# Recognition of the vaccinia virus truncated IL-1 receptor antagonist by a nanobody

Target, the truncated IL-1 receptor antagonist of vaccinia virus: MDIYNDKGLQTIKLFNNEFDCIRNDIRELFKHVTDSDSIQLPMEDNSDIIENIRKILYRRLKNVECVDIDSTITFMKYDPNDDNKRTCSNWVPLTNNYMEYCLVIYLETPICGGKIKLYHPTGNIKSDKDIMFAKTLDFKSTKVLTGRKTIAVLDISVSYNRSITTIHYNDDVNIDIHTDKNGKELYNNR

Starting binder, a 117-residue nanobody (VHH): DVQLVESGGGVVQPGGSLRLSCVASGYTDSILYYGWYRQAPGKEREKVAHIFNDGNTDYADSAKGRFTISRDESKNTVYLQMNSLRPEDTAAYYCRAYDKEKQRAYWGQGTLVTVSS

Predicted starting complex, target first:
Amino acid sequence: MDIYNDKGLQTIKLFNNEFDCIRNDIRELFKHVTDSDSIQLPMEDNSDIIENIRKILYRRLKNVECVDIDSTITFMKYDPNDDNKRTCSNWVPLTNNYMEYCLVIYLETPICGGKIKLYHPTGNIKSDKDIMFAKTLDFKSTKVLTGRKTIAVLDISVSYNRSITTIHYNDDVNIDIHTDKNGKELYNNR
Amino acid sequence: DVQLVESGGGVVQPGGSLRLSCVASGYTDSILYYGWYRQAPGKEREKVAHIFNDGNTDYADSAKGRFTISRDESKNTVYLQMNSLRPEDTAAYYCRAYDKEKQRAYWGQGTLVTVSS
């Protein structure tokens, strides 16, 4: 699913298996985390992961001039009955074809609950798939009901080229949204 | 490559002001933007402000209305004017430059700001 704001800038991007090529590498970086709910790891020493994320973003986003990936990965662990108010803080409105994003890569997906819930003007969205969303959106993580949730979070900044013609499509509606495109109207409320 | 050197940190009382400076040297022709970041003890590093090569600026909610990022191109220096400082602004402040051609970020060493009475 691709959702855009009124200036034609991407605000939500869902991924399927595009990050599978690096998912195990990220798990290996954090395999020894046992006691902490959250750890940050600088990534300069692991540039292959960052380069692959950049390649995936260039392939999946439209009209990209450049992608700046923050060199720090935040690992977050949730046990049953844990909830999380936010994974990224809100950011000021974007201007001049520039957008700040939070990229969430699931390392462990819970059996039930633990979804990213986004409050978008065109409709609320829930996802347990890898997701990139604009930091201008209000969001929360829903309670983990069964299973375990671990995620990797990165800060992404994208500069877009101006286009003479911009075409906006919602090409995926198979998440907990009951909308046709643009994410408007009724959806699954949790 | 780009080197960044911050200065201007110190101890100030709540409601006070500080101006941070970041001097950039080396090859700066392809820098897309400069930014100020901060990290308080035990907290995640957070972005504070950006200034782009075209002069446009962007701010975190926590900084908006109190902090101003600016650039003097003739001195290759980026400033962060911090007004109405609060104890929660206490952090190490870092300058960052992003080179769009090399797709690489450069960091300064940081300068410490302490806001306490």

The site on the target comprised strand residues Q40, E65–D68, Y98, E100, S157 and S159, helical residues R54 and Y58, and loop residues D45 and N90–T95. Numbering is sequential along each chain and follows no antibody scheme.

All structures and effects were computed by prediction, and none was measured. Each mutation was made in the best design so far, called the baseline, and compared with it.

## Trial 1. Y98→R

Binder Y98, in CDR3, was changed to arginine. The tyrosine had no assignable contacts, because the starting design could not be placed reliably on the target. Predicted binding after Y98→R was weaker, and the tyrosine stayed. The variant also lacked a dependable pose, leaving no structural explanation.

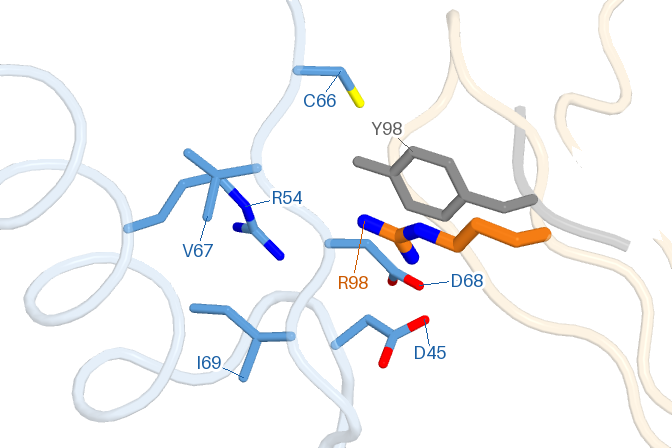
Binder Y98→R, with the old side chain in gray, the new one in orange, and target D45, R54 and C66–I69 in blue. Dashes in these pictures mark polar contacts in a single prediction; the discussion ignores those that don't recur across predictions.

## Trial 2. D58→L

Leucine replaced binder D58, a CDR2 residue whose partners were likewise undefined. For D58→L, predicted binding to the target was higher, and the variant became the baseline. The complex now had a defined pose, with the leucine resting against target W91, L94 and Y98. A nonpolar side chain plausibly suited this aromatic and aliphatic patch, although that did not establish that the patch required one.

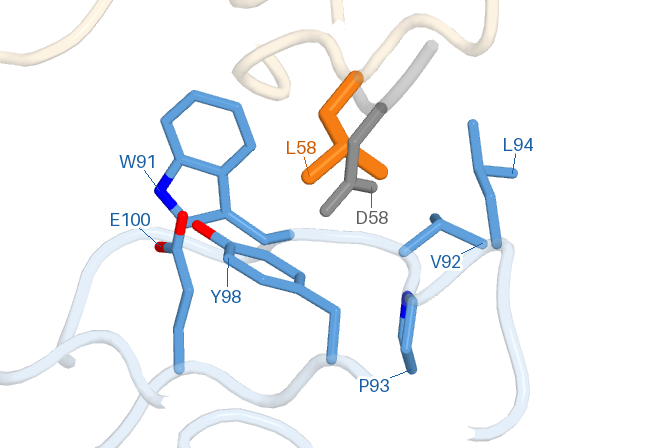
Binder D58→L beside target W91–L94, Y98 and E100.

## Trial 3. R96→Q

Binder R96, in CDR3, formed a salt bridge with target D68 and was changed to glutamine. R96→Q was predicted to render the binder far less potent at binding the target, and it was discarded. No reliable pose remained. Glutamine can donate hydrogen bonds but is shorter and uncharged, suggesting that polarity alone could not replace the ion pair.

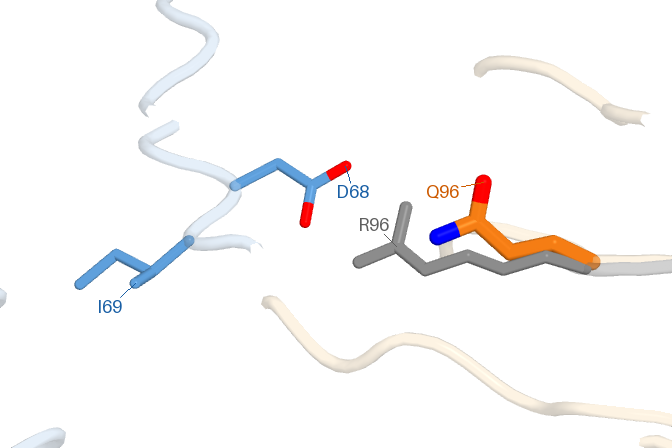
Binder R96→Q, overlaid on the baseline pose, with target D68 and I69.

## Trial 4. R96→G

The same binder arginine, paired with target D68, was next replaced by glycine. R96→G amounted to a large downgrade in predicted binding, so R96 was retained. The binder's placement again became uncertain. Glycine may have loosened the backbone, but loss of the salt bridge was the simplest explanation covering both substitutions.

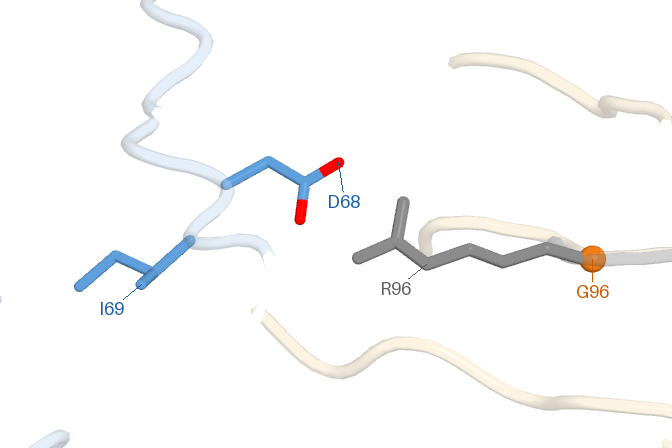
Binder R96→G, overlaid on the baseline pose, near target D68 and I69.

## Trial 5. Q103→G

Glycine was also tried at binder Q103, a CDR3 residue that lay against target R54 and Y58 and hydrogen-bonded to the latter. Set against the baseline, the Q103→G variant was predicted to bind far more weakly and was dropped. It yielded no trustworthy pose. The glutamine probably tied CDR3 to the helical part of the site, though added loop flexibility could also have contributed.

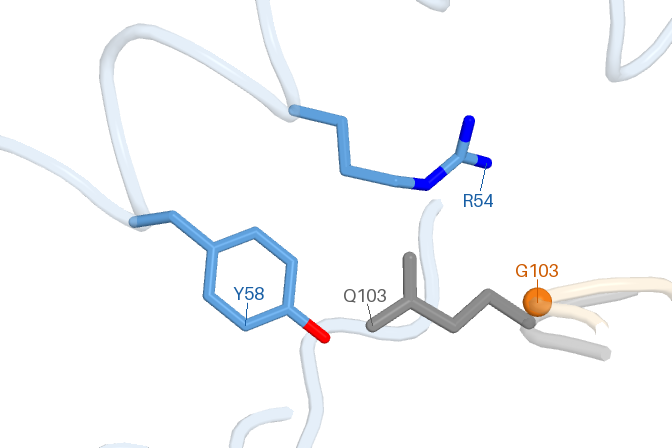
Binder Q103→G with target R54 and Y58.

## Trial 6. Y33→W

Binder Y33, in CDR1, both touched and hydrogen-bonded to target D68. It was enlarged to tryptophan. The computed binding outcome for Y33→W, relative to the baseline, was a large loss, and the mutation was not kept. With the pose uncertain, no new contacts could be assigned. The indole has a hydrogen-bond donor, but it may have been unable to present it where the tyrosine hydroxyl had been.

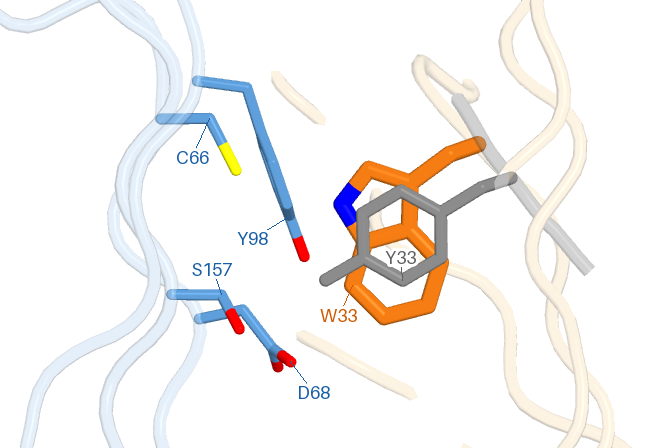
Binder Y33→W among target C66, D68, Y98 and S157.

## Trial 7. Y33→F

Phenylalanine at binder position 33 preserved the ring and removed only the hydroxyl that bonded to target D68. Predicted binding after Y33→F was far weaker, and Y33 remained. Again there was no dependable pose. Since extra bulk could not explain this result, the two substitutions together pointed to the hydroxyl and its hydrogen bond as the important feature.

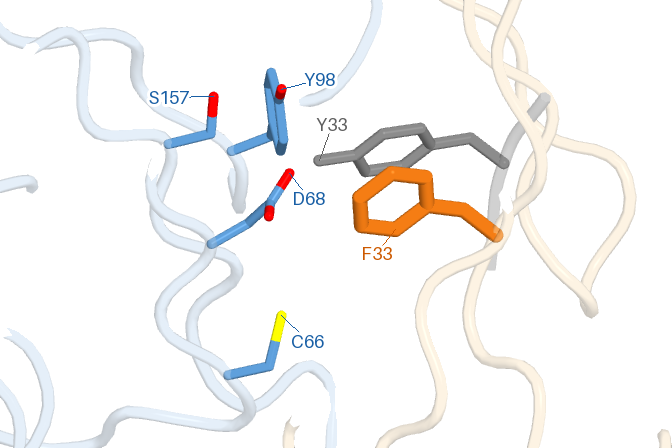
Binder Y33→F with target C66, D68, Y98 and S157.

## Trial 8. Y98→F

Binder Y98 lay against target C66 and D68 and hydrogen-bonded to the backbone of target V67. It too was changed to phenylalanine. For Y98→F, predicted binding was far higher, and the mutation joined D58→L in the baseline.

The new ring covered target C66, V67 and D68. Binder Q103 took up a hydrogen bond to the V67 backbone and also reached C66. Elsewhere, binder R45 gained a hydrogen bond to target T72, and binder K47 no longer sat near the like charge of target K135. Removing the hydroxyl may have let the ring settle on the strand while glutamine satisfied the backbone. The same chemical deletion thus had opposite predicted effects at binder positions 33 and 98.

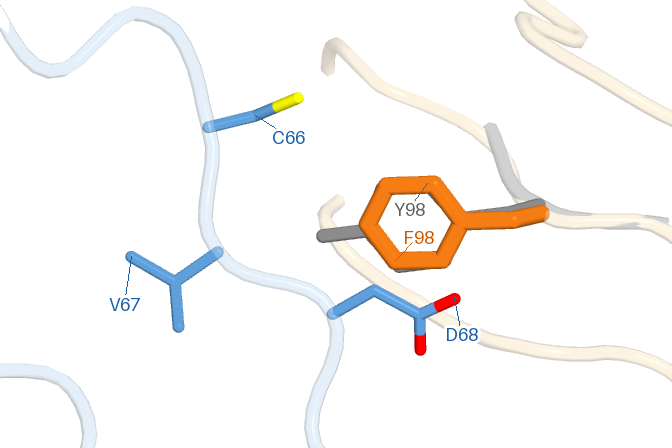
Binder Y98→F alongside target C66, V67 and D68.

## Trial 9. L32→K

Binder L32, in CDR1, only grazed target C66 and S159 and was replaced by lysine. L32→K was predicted to render the binder more potent at binding the target, and it was carried forward. The lysine formed a salt bridge with target E65. Binder L58 also gained contact with target P93, while binder R45 lost its bond to target T72. The likely benefit was the exchange of marginal packing for a complementary charge.

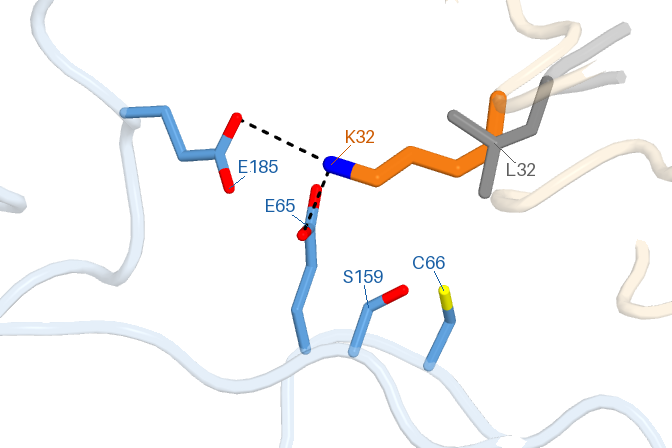
Binder L32→K near target E65, C66, S159 and E185.

## Trial 10. D54→W

Tryptophan replaced binder D54, a CDR2 residue with no persistent target contact. D54→W was a downgrade to modelled binding, and the baseline stood. The tryptophan found no steady partner either, although binder R45 regained its bond to target T72. The contacts did not explain the decline.

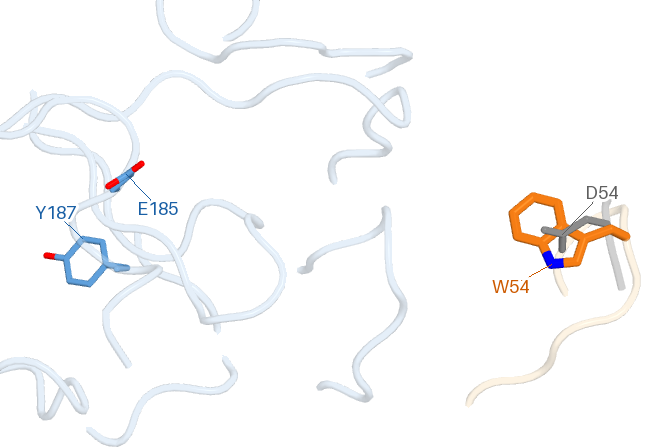
Binder D54→W with target E185 and Y187.

## Trial 11. K32→F

Binder K32, the salt-bridge partner of target E65, was changed to phenylalanine. Compared with the baseline, the K32→F variant was expected to bind more weakly, so lysine stayed. The ring leaned on target C66 and S159, but that packing apparently did not repay the loss of the ion pair.

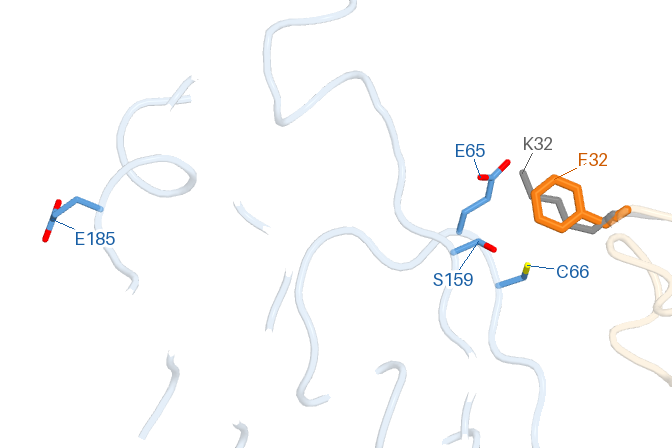
Binder K32→F beside target E65, C66, S159 and E185.

## Trial 12. L58→D

Binder L58, now touching target W91, P93, L94 and Y98, was returned to aspartate. The predicted binding outcome for L58→D was roughly a wash, and the baseline kept leucine.

The aspartate still met target W91, P93 and L94 and added a hydrogen bond to the L94 backbone. It lost contact with target Y98, which instead hydrogen-bonded to binder H50. These polar interactions may have offset the lost packing. Leucine's advantage in trial 2 therefore seemed to depend on context, perhaps fading once binder F98 and K32 helped hold the pose.

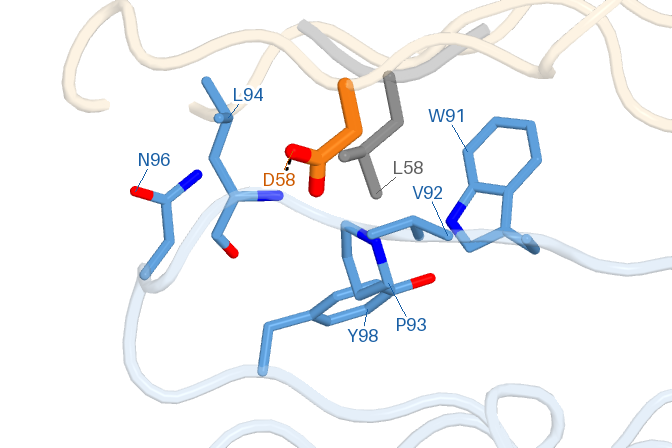
Binder L58→D with target W91–L94, N96 and Y98.

## Trial 13. F98→V

Binder F98, which spanned target C66, V67 and D68, was reduced to valine. Computed binding after F98→V was weaker, and phenylalanine was retained. Valine reached only D68, and binder Q103 lost both its packing against target R54 and its hydrogen bond to target Y58. New contacts from binder K32 to target C66 and S159, and from binder R45 to target T72, evidently did not compensate. The position seemed to need the breadth of a ring as well as nonpolar character.

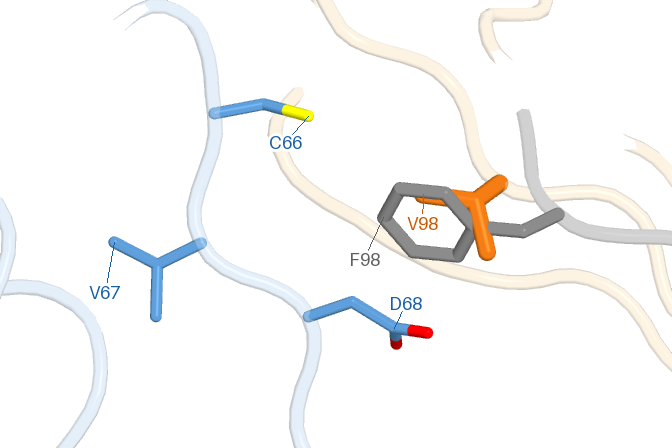
Binder F98→V alongside target C66, V67 and D68.

## Trial 14. K32→Y

Tyrosine was tried in place of binder K32, still paired with target E65. For K32→Y, predicted binding was lower, and the mutation was set aside. The tyrosine touched target S159, binder K100 gained packing against target E65, and binder R45 bonded to target T72. Leucine, phenylalanine and tyrosine had all fared worse than lysine, supporting the inference that charge mattered here.

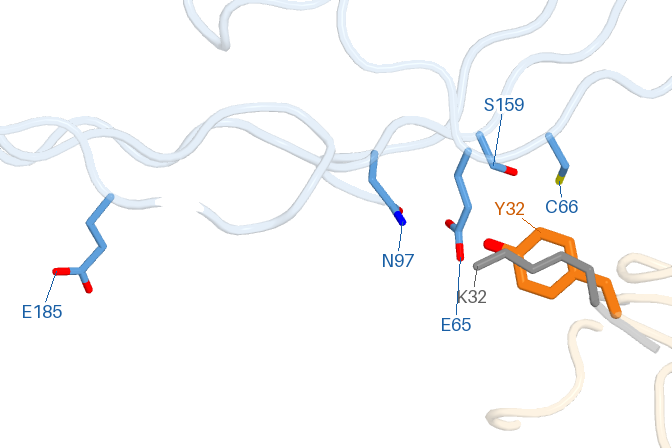
Binder K32→Y among target E65, C66, N97, S159 and E185.

## Trial 15. R104→N

Binder R104, in CDR3, made only glancing contact with target D45 and was changed to asparagine. R104→N left the binder's predicted potency about the same, and it was not adopted. The asparagine settled against D45, while binder Q103 lost contact with target C66. The arginine had formed no salt bridge with D45, which may explain why its charge was dispensable.

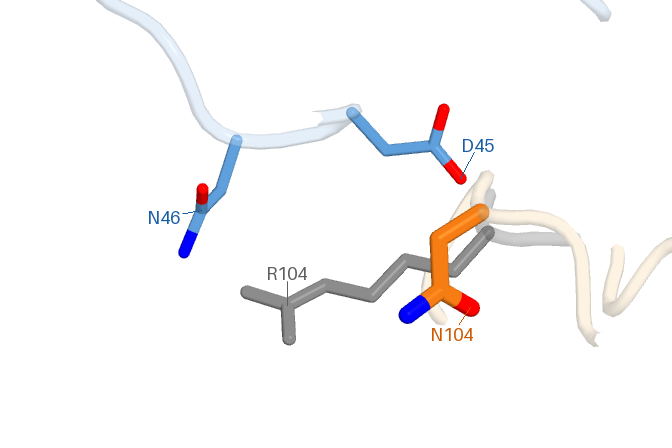
Binder R104→N near target D45 and N46.

## The final design and the preferences of the site

The best design carried L32→K + D58→L + Y98→F. It had a confidently modelled interface and was predicted to bind far better than the starting nanobody.

Final sequence: DVQLVESGGGVVQPGGSLRLSCVASGYTDSIKYYGWYRQAPGKEREKVAHIFNDGNTLYADSAKGRFTISRDESKNTVYLQMNSLRPEDTAAYYCRAFDKEKQRAYWGQGTLVTVSS

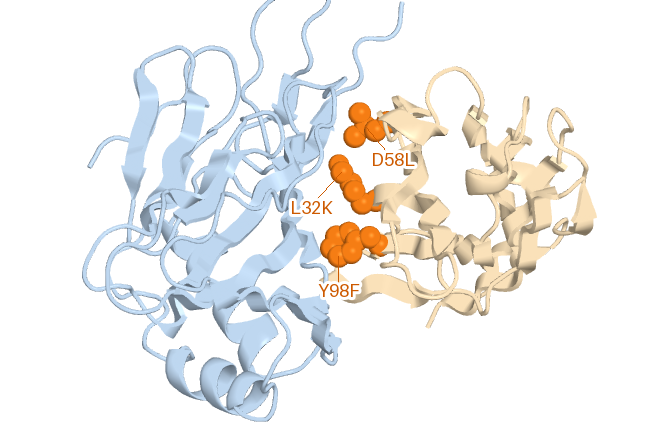
The whole final complex, with the target in pale blue, the binder in pale orange and the side chains that differ from the start as orange spheres.

The predictions favored a binder organized around the target strand from E65 to D68. Target D68 called for arginine at binder position 96 and a tyrosine hydroxyl at 33. Target E65 was best served by lysine at binder position 32, and it also formed a salt bridge with binder K100. At binder position 98, phenylalanine was preferred to tyrosine, valine or arginine. Binder Q103 linked the backbone of this strand to target R54 and Y58.

The patch around target W91 was more tolerant, accepting leucine or aspartate at binder position 58 once the other mutations were present. Binder position 104 likewise accepted arginine or asparagine. Further contacts went untested, including binder K47 with target W91 and E100, binder F52 with target Y98, and binder E44 with target Q40.

The predictions argued against removing either polar partner of target D68, trimming binder Q103 to glycine, trading the charge at binder position 32 for an aromatic ring, or placing tryptophan at binder position 54, where it found no partner. They favored positive charges and well-placed hydrogen-bond donors for the strand's two carboxylates, with a plain aromatic ring on the stretch between them.